# Designing a minibinder against molybdopterin synthase: residue by residue

The target was the catalytic subunit of a bacterial molybdopterin synthase, an enzyme that helps make the molybdenum cofactor. The binder was a 65-residue minibinder.

Target sequence: MIQIAEMIQEIKSHPDFGKAGMVLAHNGVVRESSRDGRPVTGLTVHVNHGRLEELMAEYRSRAGIVEILIAIEEDKPLAVGDDVMAIVVAGDIRENVLATLEGLLNAVKAEVTSKTEHFTEGS

Starting binder sequence: GLTIRKVAPGVWVADVDAKNSPNPADRNIPHRFIEYPYQDPDRLSDAEIEEELREFIRRLYGNVD

Predicted complex (target, then binder):
């Protein structure tokens, strides 16, 4: 289960956290929505772990990055209100942190995760 | 929809409803970004921080107005 407050506490415990000038956290949550007139009431996320490991190593090595933590609720149905994914980045200055989270989030969505949407009771 | 709020000194929350995202799976799914600048947020004014977060979110999700 994703707990973003615990992830933020974990990143603050990093041995090099004294070099960090910013922490940026992203959290995506399932909410009720509609597509083509059908309620989307849940989703399941699938993760390419080999690709994720490669991306994490690459992004952790970027200039100014202290640490990156990621959690993804994978291979189970998620209901409205459930967290989907969280990423926490700590780094020296805002420019490096923002660029890193932007790049990593886009790469994870394009190359690591896929989603299966569920339509129940409203279809 | 995008709301950006300062919730404490140095702590910002942005809530994004990415209805115009090029990826259909992002549309109508709320996204939250929490900024915690620990070393000193006074390099930028509050207005500059808000605009920087807004531009960052636009790069990720397109038009969120």
């Amino acid at each position: 289960m994703i707990q973003i407050a615990e992830m933020i506490q974990e990143i603050k415990s990093h041995p090099d956290f004294g070099k960090a000038g910013m922490v940026l956290a992203h959290n995506g949550v399932v909410r009720e929505s509609s597509r083509d007139g059908r309620p989307v009431t849940g989703l399941t996320v699938h993760v390419n772990h080999g690709r994720l490991e490669e991306l994490m190593a690459e992004y952790r090595s970027r200039a100014g990055i202290v640490e990156i933590l990621i959690a993804i609720e994978e291979d189970k149905p998620l209901a409205v209100g459930d967290d989907v994914m969280a990423i926490v980045v700590a780094g020296d200055i805002r420019e490096n942190v923002l660029a890193t989270l932007e790049g990593l989030l886009n790469a994870v969505k394009a190359e690591v995760t896929s989603k299966t949407e569920h339509f129940t009771e409203g279809s | 929809g995008l709301t950006i709020r300062k919730v404490a000194p140095g702590v910002w929350v942005a809530d994004v409803d990415a209805k115009n995202s090029p990826n259909p799976a992002d549309r109508n799914i709320p996204h939250r970004f929490i900024e915690y600048p620990y070393q000193d947020p006074d390099r930028l004014s509050d207005a500059e921080i808000e605009e920087e977060l807004r531009e960052f979110i636009r790069r990720l999700y397109g038009n969120v107005d």

The site centred on a target strand, Gly21 to Val30. On one side lay a helix carrying Arg94, Leu98, Leu101, Glu102, Leu105 and Lys109; on the other were Ile4, Ile8, Lys12 and Phe17. Lys115 and Glu117 sat on a neighbouring strand.

The binder's own strand, residues 29 to 37, paired with the target strand backbone to backbone. Its helix placed Phe56 and Leu60 against the target helix, where the binder's Glu52 and Arg59 formed salt bridges with target Arg94 and Glu102. The binder's Asp26 did the same with target Lys109.

All structures and all effects on binding described here were computed by a prediction model; none was measured at the bench. Each mutant was compared with the template, meaning the best design up to that point.

## 1. A25R, R32N and L60A

This mutant carried three mutations. In the binder's loop, Ala25 made only slight contact with target Lys115. On the strand, Arg32 paired through its backbone with target Asn27. On the helix, Leu60 packed against target Glu102 and Leu105.

The combination was predicted to destabilize the complex severely, so the starting design remained the template. The model no longer placed the binder with confidence, leaving no new contacts to interpret. A25R put a positive charge near Lys115 and L60A removed apolar bulk, and either may have hurt, but the three mutations cannot be separated.

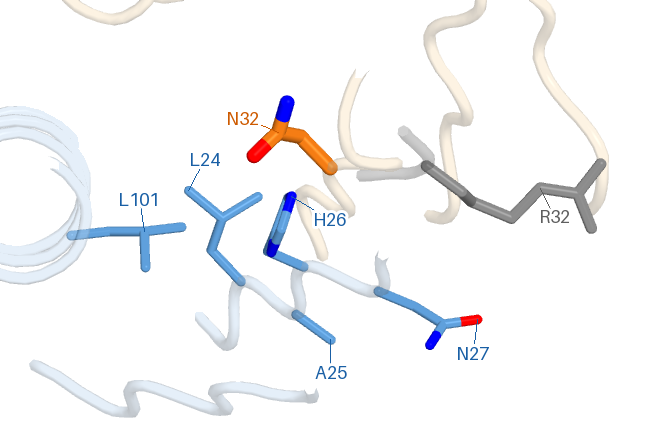
Close-up of R32N laid onto the earlier design's pose, with the old side chain in gray, the new one in orange and the target's Leu24, Ala25, His26, Asn27 and Leu101 in blue. Here and below, any dashes link polar atoms that lie close in one sampled model; some don't hold up in repeat predictions, and the text doesn't count them.

## 2. A25W, P37F and R43P

The loop residue Ala25 was mutated again, this time to tryptophan. Pro37, at the end of the binder's strand, had lightly touched target Gly21 and Met22, and Arg43, in a loop, had grazed target Ile93.

The predicted effect was positive, and the triple mutant became the new template. Trp25 now packed on target Val45, Val84, Lys109, Thr113 and Lys115, while Phe37 packed on target Arg94. Pro43 held no steady contact. The larger aromatic surfaces probably helped, though the gain belongs to the three mutations together.

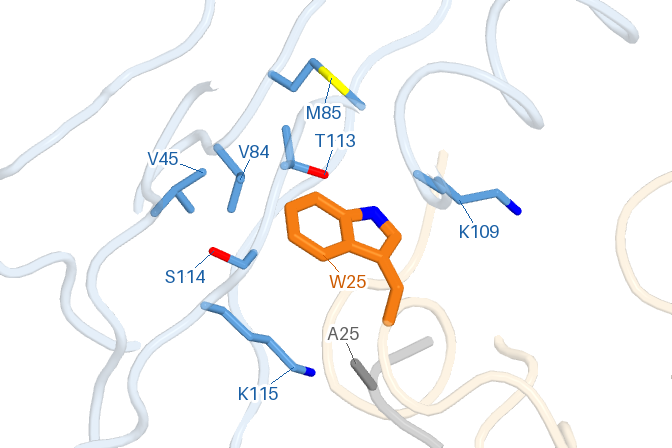
Close-up of A25W with the target's Val45, Val84, Met85, Lys109, Thr113, Ser114 and Lys115.

## 3. N28D

Asn28 sat in the binder's loop just before the strand. Its backbone paired with target Arg31, and its side chain hydrogen-bonded to target Ser33, Lys115 and Glu117.

The mutation was predicted to be harmless, with no clear gain either, and the template stayed as it was. Asp28 kept the backbone pairing and formed salt bridges with target Arg35 and Lys115, but it also brought a negative charge close to target Glu117. Those attractions and that repulsion may roughly have cancelled.

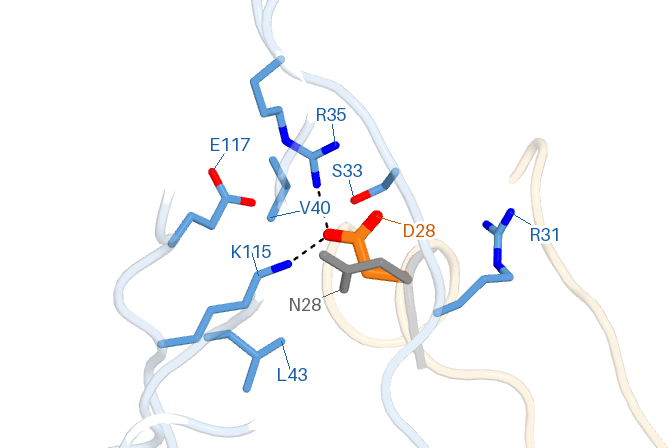
Close-up of N28D with the target's Arg31, Ser33, Arg35, Val40, Leu43, Lys115 and Glu117.

## 4. Y36T

Tyr36, on the binder's strand, packed its ring on target Ile8 and Val23 and paired through its backbone with Val23.

Replacing it with threonine left predicted binding about level, so the template was retained. Thr36 lost the packing but kept the backbone pairing, and the binder's Phe33 lost contact with target Leu24. The preserved pairing may explain why losing a large ring cost so little.

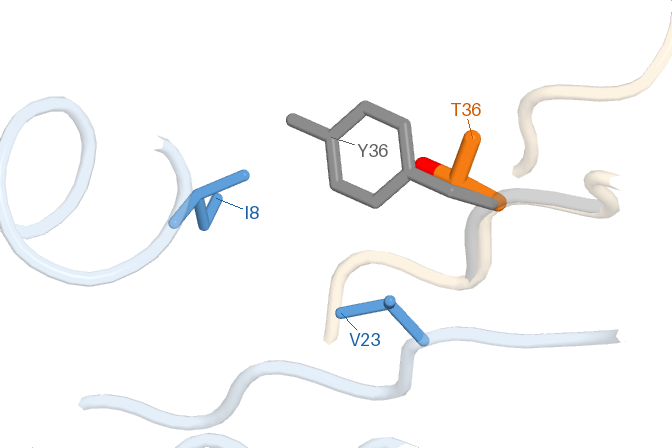
Close-up of Y36T with the target's Ile8 and Val23.

## 5. E35I

Glu35 lay on the same strand, packing on target Met22, Leu24 and Arg94 and forming a salt bridge with Arg94.

Here too the predicted effect was neutral, and the mutation was not carried forward. Ile35 gave up all of those contacts, and the one recorded for it was a backbone pairing with target Ala25. Elsewhere, the binder's Leu44 gained packing on Arg94, while Phe33, Tyr36 and Tyr38 each lost a contact. The salt bridge was evidently not decisive in the model, perhaps because the binder's Glu52 also offered Arg94 a negative charge.

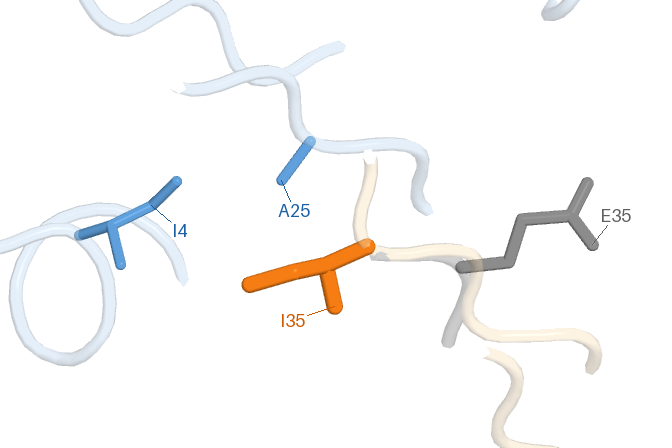
Close-up of E35I, with the old binder laid onto the new pose, and the target's Ile4 and Ala25.

## 6. I29V

Ile29 opened the binder's strand and packed on target Gly28, Val29, Leu43 and Val84.

Trimming it to valine was predicted to be harmless, and the template did not change. Val29 of the binder lost Leu43 but still packed on target Gly28, Val29 and Val84. A slightly smaller apolar side chain seems to have covered most of the same surface.

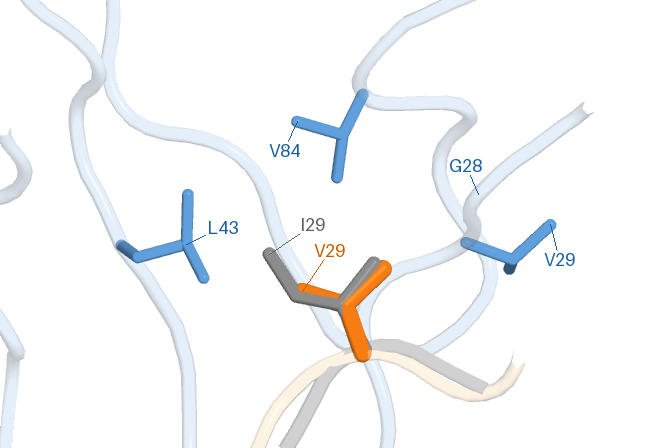
Close-up of I29V with the target's Gly28, Val29, Leu43 and Val84.

## 7. I29F, I49Q and Y61L

Position 29 was mutated along with two helix residues. Ile29 made the apolar contacts just described. Ile49 hydrogen-bonded through its backbone to target Arg94, and Tyr61 lightly touched target His26, Leu105 and Lys109.

Together these mutations were predicted to weaken binding, and the template was kept. Phe29 packed on target Val30, Leu43 and Val84 but left Gly28 and Val29. Gln49 only grazed Arg94, and Leu61 only Lys109. The bulk of phenylalanine may have fitted poorly at position 29, but the other two mutations could equally be to blame.

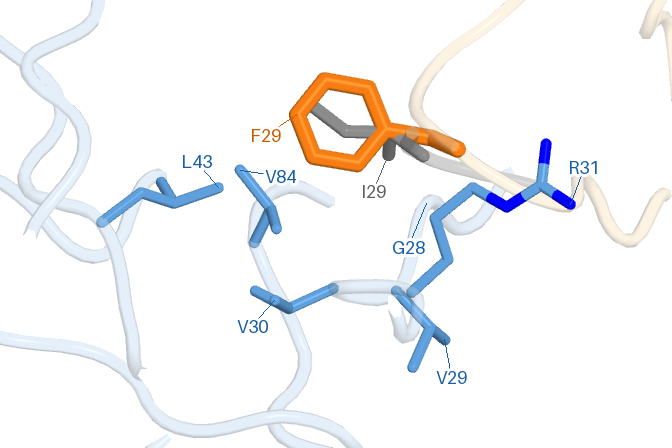
Close-up of I29F with the target's Gly28, Val29, Val30, Arg31, Leu43 and Val84.

## 8. F37I

Phe37 had come in with the triple mutant that set the current template. It sat at the end of the strand and packed on target Arg94.

Isoleucine in its place brought no meaningful predicted change, so Phe37 stayed. Ile37 only brushed target Gly21 and Arg94, although the binder's Tyr38 gained packing on Gly21. The aromatic ring therefore looks dispensable here, perhaps because another apolar side chain serves nearly as well.

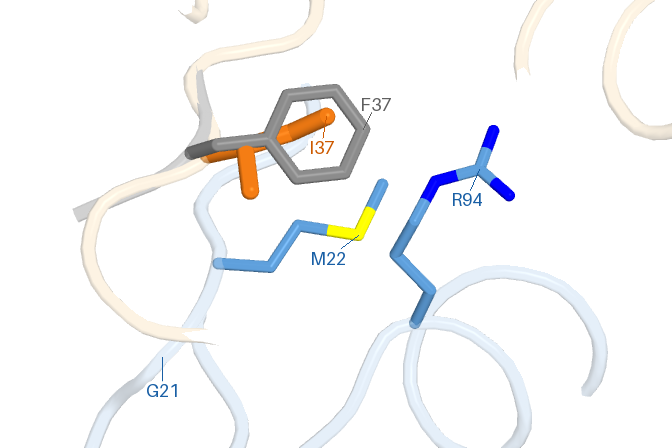
Close-up of F37I with the target's Gly21, Met22 and Arg94.

## 9. I29M

Ile29, with its packing on target Gly28, Val29, Leu43 and Val84, was next exchanged for methionine.

The model predicted neither benefit nor harm, and the template held. Met29 kept Gly28, Val29 and Val84 and lost Leu43, while the binder's Pro24 lost its backbone hydrogen bond to target Lys115. As with valine, an apolar side chain of moderate size appeared to be enough.

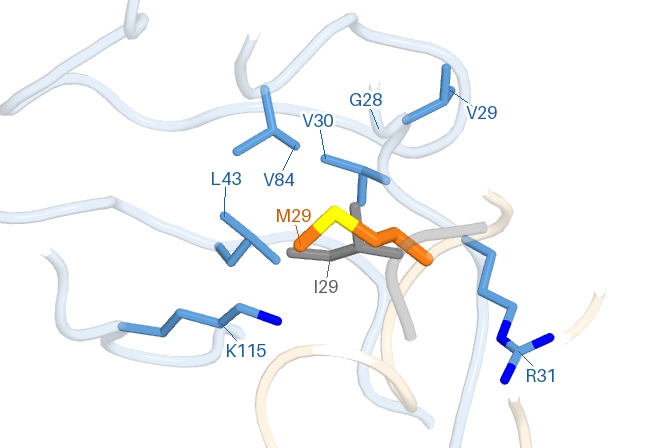
Close-up of I29M with the target's Gly28, Val29, Val30, Arg31, Leu43, Val84 and Lys115.

## 10. P30E

Pro30, on the binder's strand, paired through its backbone with target Val29 and packed on target Arg31.

Glutamate at this position was predicted to boost binding by a large margin, and the mutant became the new template. Glu30 showed the same two contacts as the proline. Elsewhere, Trp25 gained a hydrogen bond to target Thr113 but lost Val45, and the binder's Asp17 lost its salt bridge with Arg31. These contacts do not account for so large a gain; a long, polar side chain may simply suit this spot better than proline.

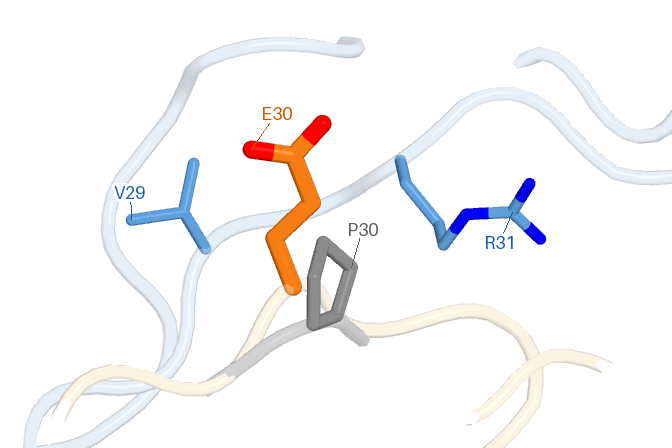
Close-up of P30E with the target's Val29 and Arg31.

## 11. R32D, F56D and L60F

Arg32 paired through its backbone with target Asn27. On the helix, Phe56 packed on target Leu24, Leu98, Leu101 and Glu102, and Leu60 on Glu102 and Leu105.

This triple mutant was predicted to be markedly harmful, and it was dropped. Asp32 kept its backbone pairing. Asp56 formed a salt bridge with target Arg94 but retained only Leu98 from the old packing, while Phe60 packed on Leu101 and Glu102. Placing a charge where Phe56 had met apolar residues is a plausible cause, though the mutations were not tested apart.

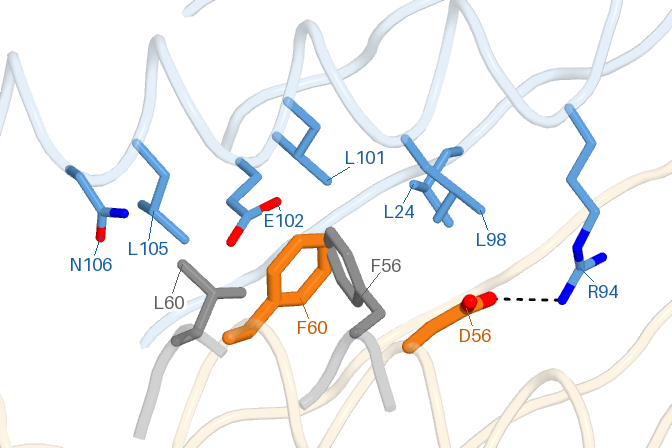
Close-up of F56D and L60F with the target's Leu24, Arg94, Leu98, Leu101, Glu102, Leu105 and Asn106.

## 12. E30K, E35V and P41D

Glu30 paired with target Val29 and packed on Arg31. Glu35 packed on target Met22, Leu24 and Arg94, with a salt bridge to Arg94, and the loop residue Pro41 packed on target Ile93.

The net predicted effect was negligible, and the template was unchanged. Lys30 kept both contacts of Glu30, Val35 kept only Met22, and Asp41 had no steady contact. Since lysine shares the charge of Arg31, attraction to that arginine is unlikely to be all that matters at position 30, although the companion mutations blur the reading.

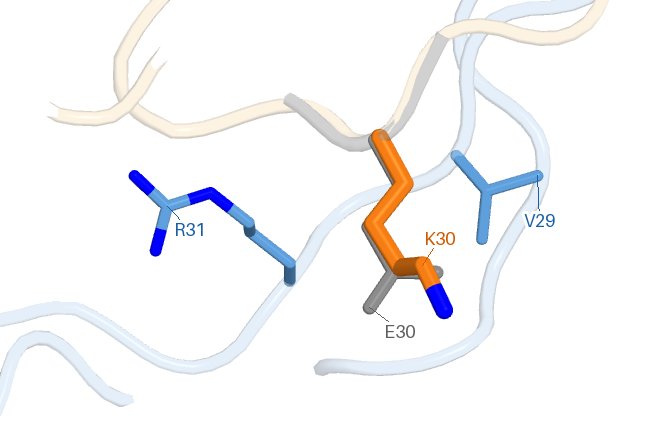
Close-up of E30K with the target's Val29 and Arg31.

## 13. E35R

This mutation reversed the charge at position 35, where Glu35 packed on target Met22, Leu24 and Arg94 and formed a salt bridge with Arg94.

It was predicted to strengthen binding, and the mutant became the new template. Arg35 of the binder packed on Met22 and sat close to the like charge of Arg94. Phe37 gained Met22, Tyr38 gained Gly21 and Glu52 gained Leu98, while Gln39, Pro41 and Ile49 each lost a contact. Charge alone would have suggested the opposite result, and the contacts do not clearly explain the improvement.

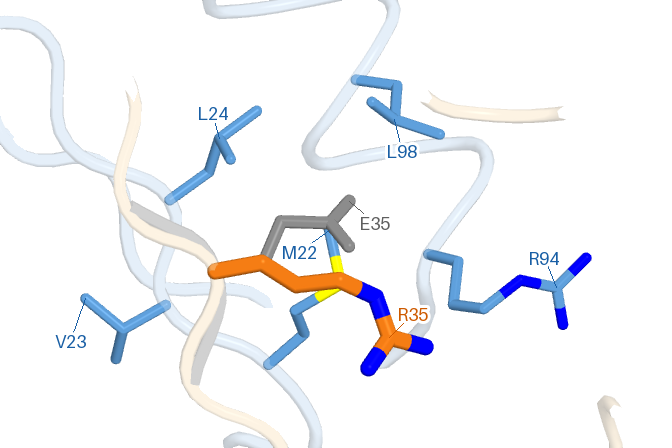
Close-up of E35R with the target's Met22, Val23, Leu24, Arg94 and Leu98.

## 14. I34V

Ile34, in the middle of the binder's strand, paired through its backbone with target Ala25.

Valine was predicted to make no real difference, and the template stood. Val34 preserved the pairing, and no other contact changed. The mutation removed little bulk, which fits the flat result.

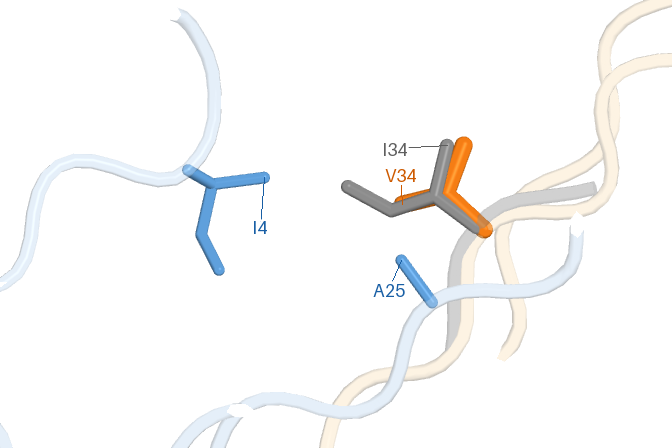
Close-up of I34V with the target's Ile4 and Ala25.

## 15. D26P

Asp26, next to Trp25 in the binder's loop, formed a salt bridge with target Lys109.

Proline was predicted to diminish binding, so Asp26 remained in the template. Pro26 made no steady contact with the target, and Trp25 lost its hydrogen bond to target Thr113. The binder's Lys19 picked up packing on target Arg31. Loss of the opposite charge facing Lys109 is the likeliest reason.

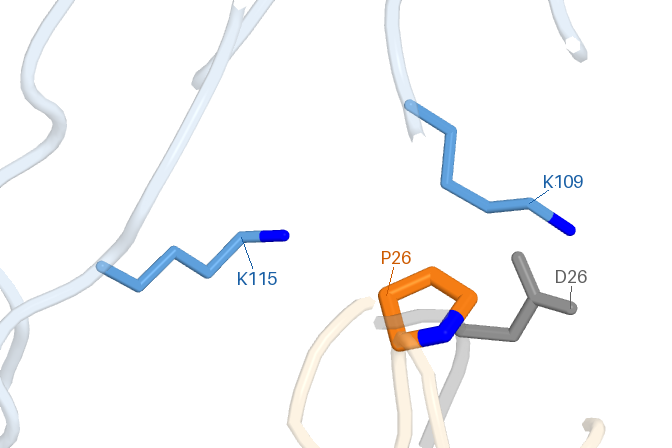
Close-up of D26P with the target's Lys109 and Lys115.

## 16. Y38K

Tyr38, just past the binder's strand, packed on target Phe17, Gly21 and Val23 and paired through its backbone with Gly21.

Lysine here was predicted to be harmless but no improvement, and it was not adopted. Lys38 kept the pairing and the packing on Phe17 and Gly21, and its side chain hydrogen-bonded to the backbone of Phe17, Gly18 and Ala20. These new polar contacts may have made up for the lost ring.

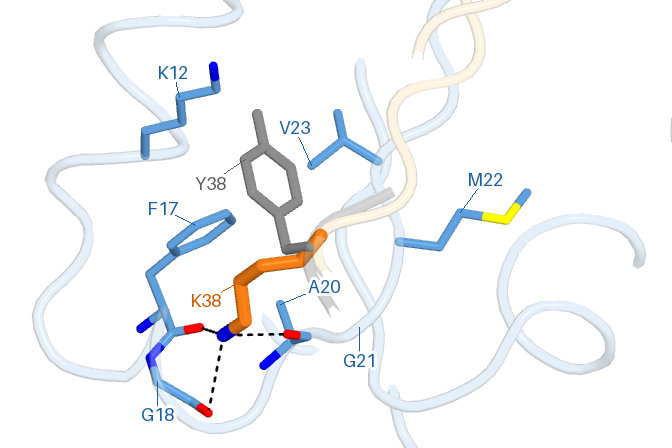
Close-up of Y38K with the target's Lys12, Phe17, Gly18, Ala20, Gly21, Met22 and Val23.

## 17. I34P

Ile34, still paired through its backbone with target Ala25, was now replaced by proline.

The predicted effect was again close to nil, and the template was left alone. Pro34 kept the pairing in the model and also packed on Ala25, while the binder's Arg35 gained Leu24. With the pairing intact, the identity of this side chain seems to have mattered little.

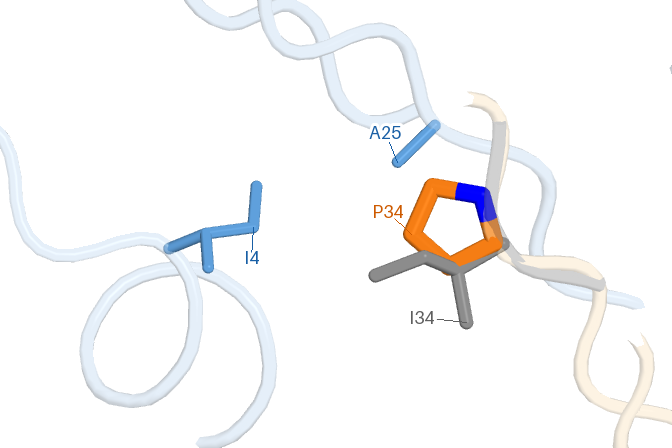
Close-up of I34P with the target's Ile4 and Ala25.

## 18. Y36T

The threonine mutation at position 36 was repeated on the newer template, where Tyr36 still packed on target Ile8 and Val23 and paired with Val23.

Binding was predicted to hold steady, and Tyr36 was kept. Thr36 retained only the backbone pairing. The binder's Ile34 gained packing on target Ile4 and Ile8, which may have offset the lost ring, while Phe37 lost Arg94.

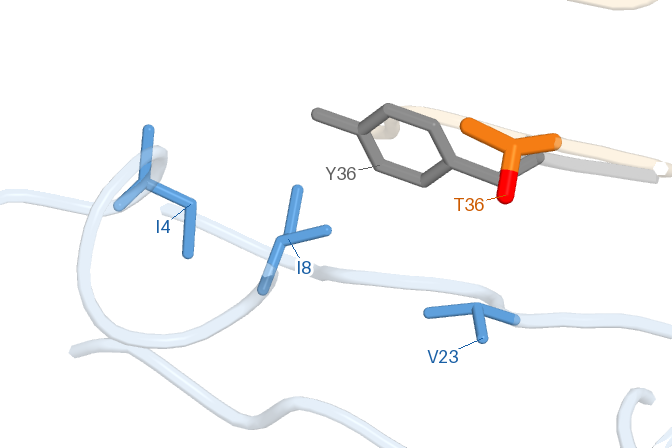
Close-up of Y36T with the target's Ile4, Ile8 and Val23.

## The best design

The E35R mutant finished as the overall best, predicted to bind far better than the starting design. It carried A25W, P30E, E35R, P37F and R43P.

Final binder sequence: GLTIRKVAPGVWVADVDAKNSPNPWDRNIEHRFIRYFYQDPDPLSDAEIEEELREFIRRLYGNVD

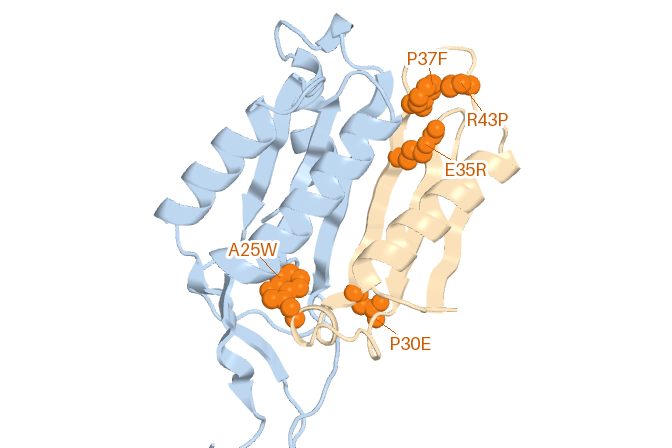
The whole final complex, with the target in pale blue, the binder in pale orange and the side chains that differ from the start as orange spheres.

## What this target wants from a binder

The predictions favor a binder strand that pairs with target residues Gly21 to Val30. Where that pairing persisted, side chains at positions 34, 36 and 38 could change with little predicted cost. Position 29 accepted isoleucine, valine or methionine; phenylalanine appeared only in a weaker triple mutant, so bulk there is a risk, not a proven fault.

At position 30, glutamate was strongly favored over proline, and lysine held level alongside two other mutations. A long, polar side chain is the safest reading. At position 35, arginine was favored over glutamate, although it faces target Arg94 and the reason remains unclear. Isoleucine merely matched glutamate there, as did valine in company.

In the loop, the predictions favor a broad aromatic residue at position 25, beside target Lys109, Thr113 and Lys115, although tryptophan arrived with two other mutations. Arginine there belonged to a failed combination, and more positive charge near those lysines is best avoided. Position 26 wants a negative charge for Lys109, the clearest single-residue requirement seen.

On the helix, Phe56 and Leu60 cover target Leu98, Leu101 and Leu105. Mutants that altered them fared much worse, always with other changes present, so it is prudent to keep both apolar and to keep a charge out of position 56. Arg32 was also altered in both of those mutants, so it too is best left alone until tested singly. Glu52 and Arg59, which pair with target Arg94 and Glu102, were never varied; their charges suit the site, but their importance is untested.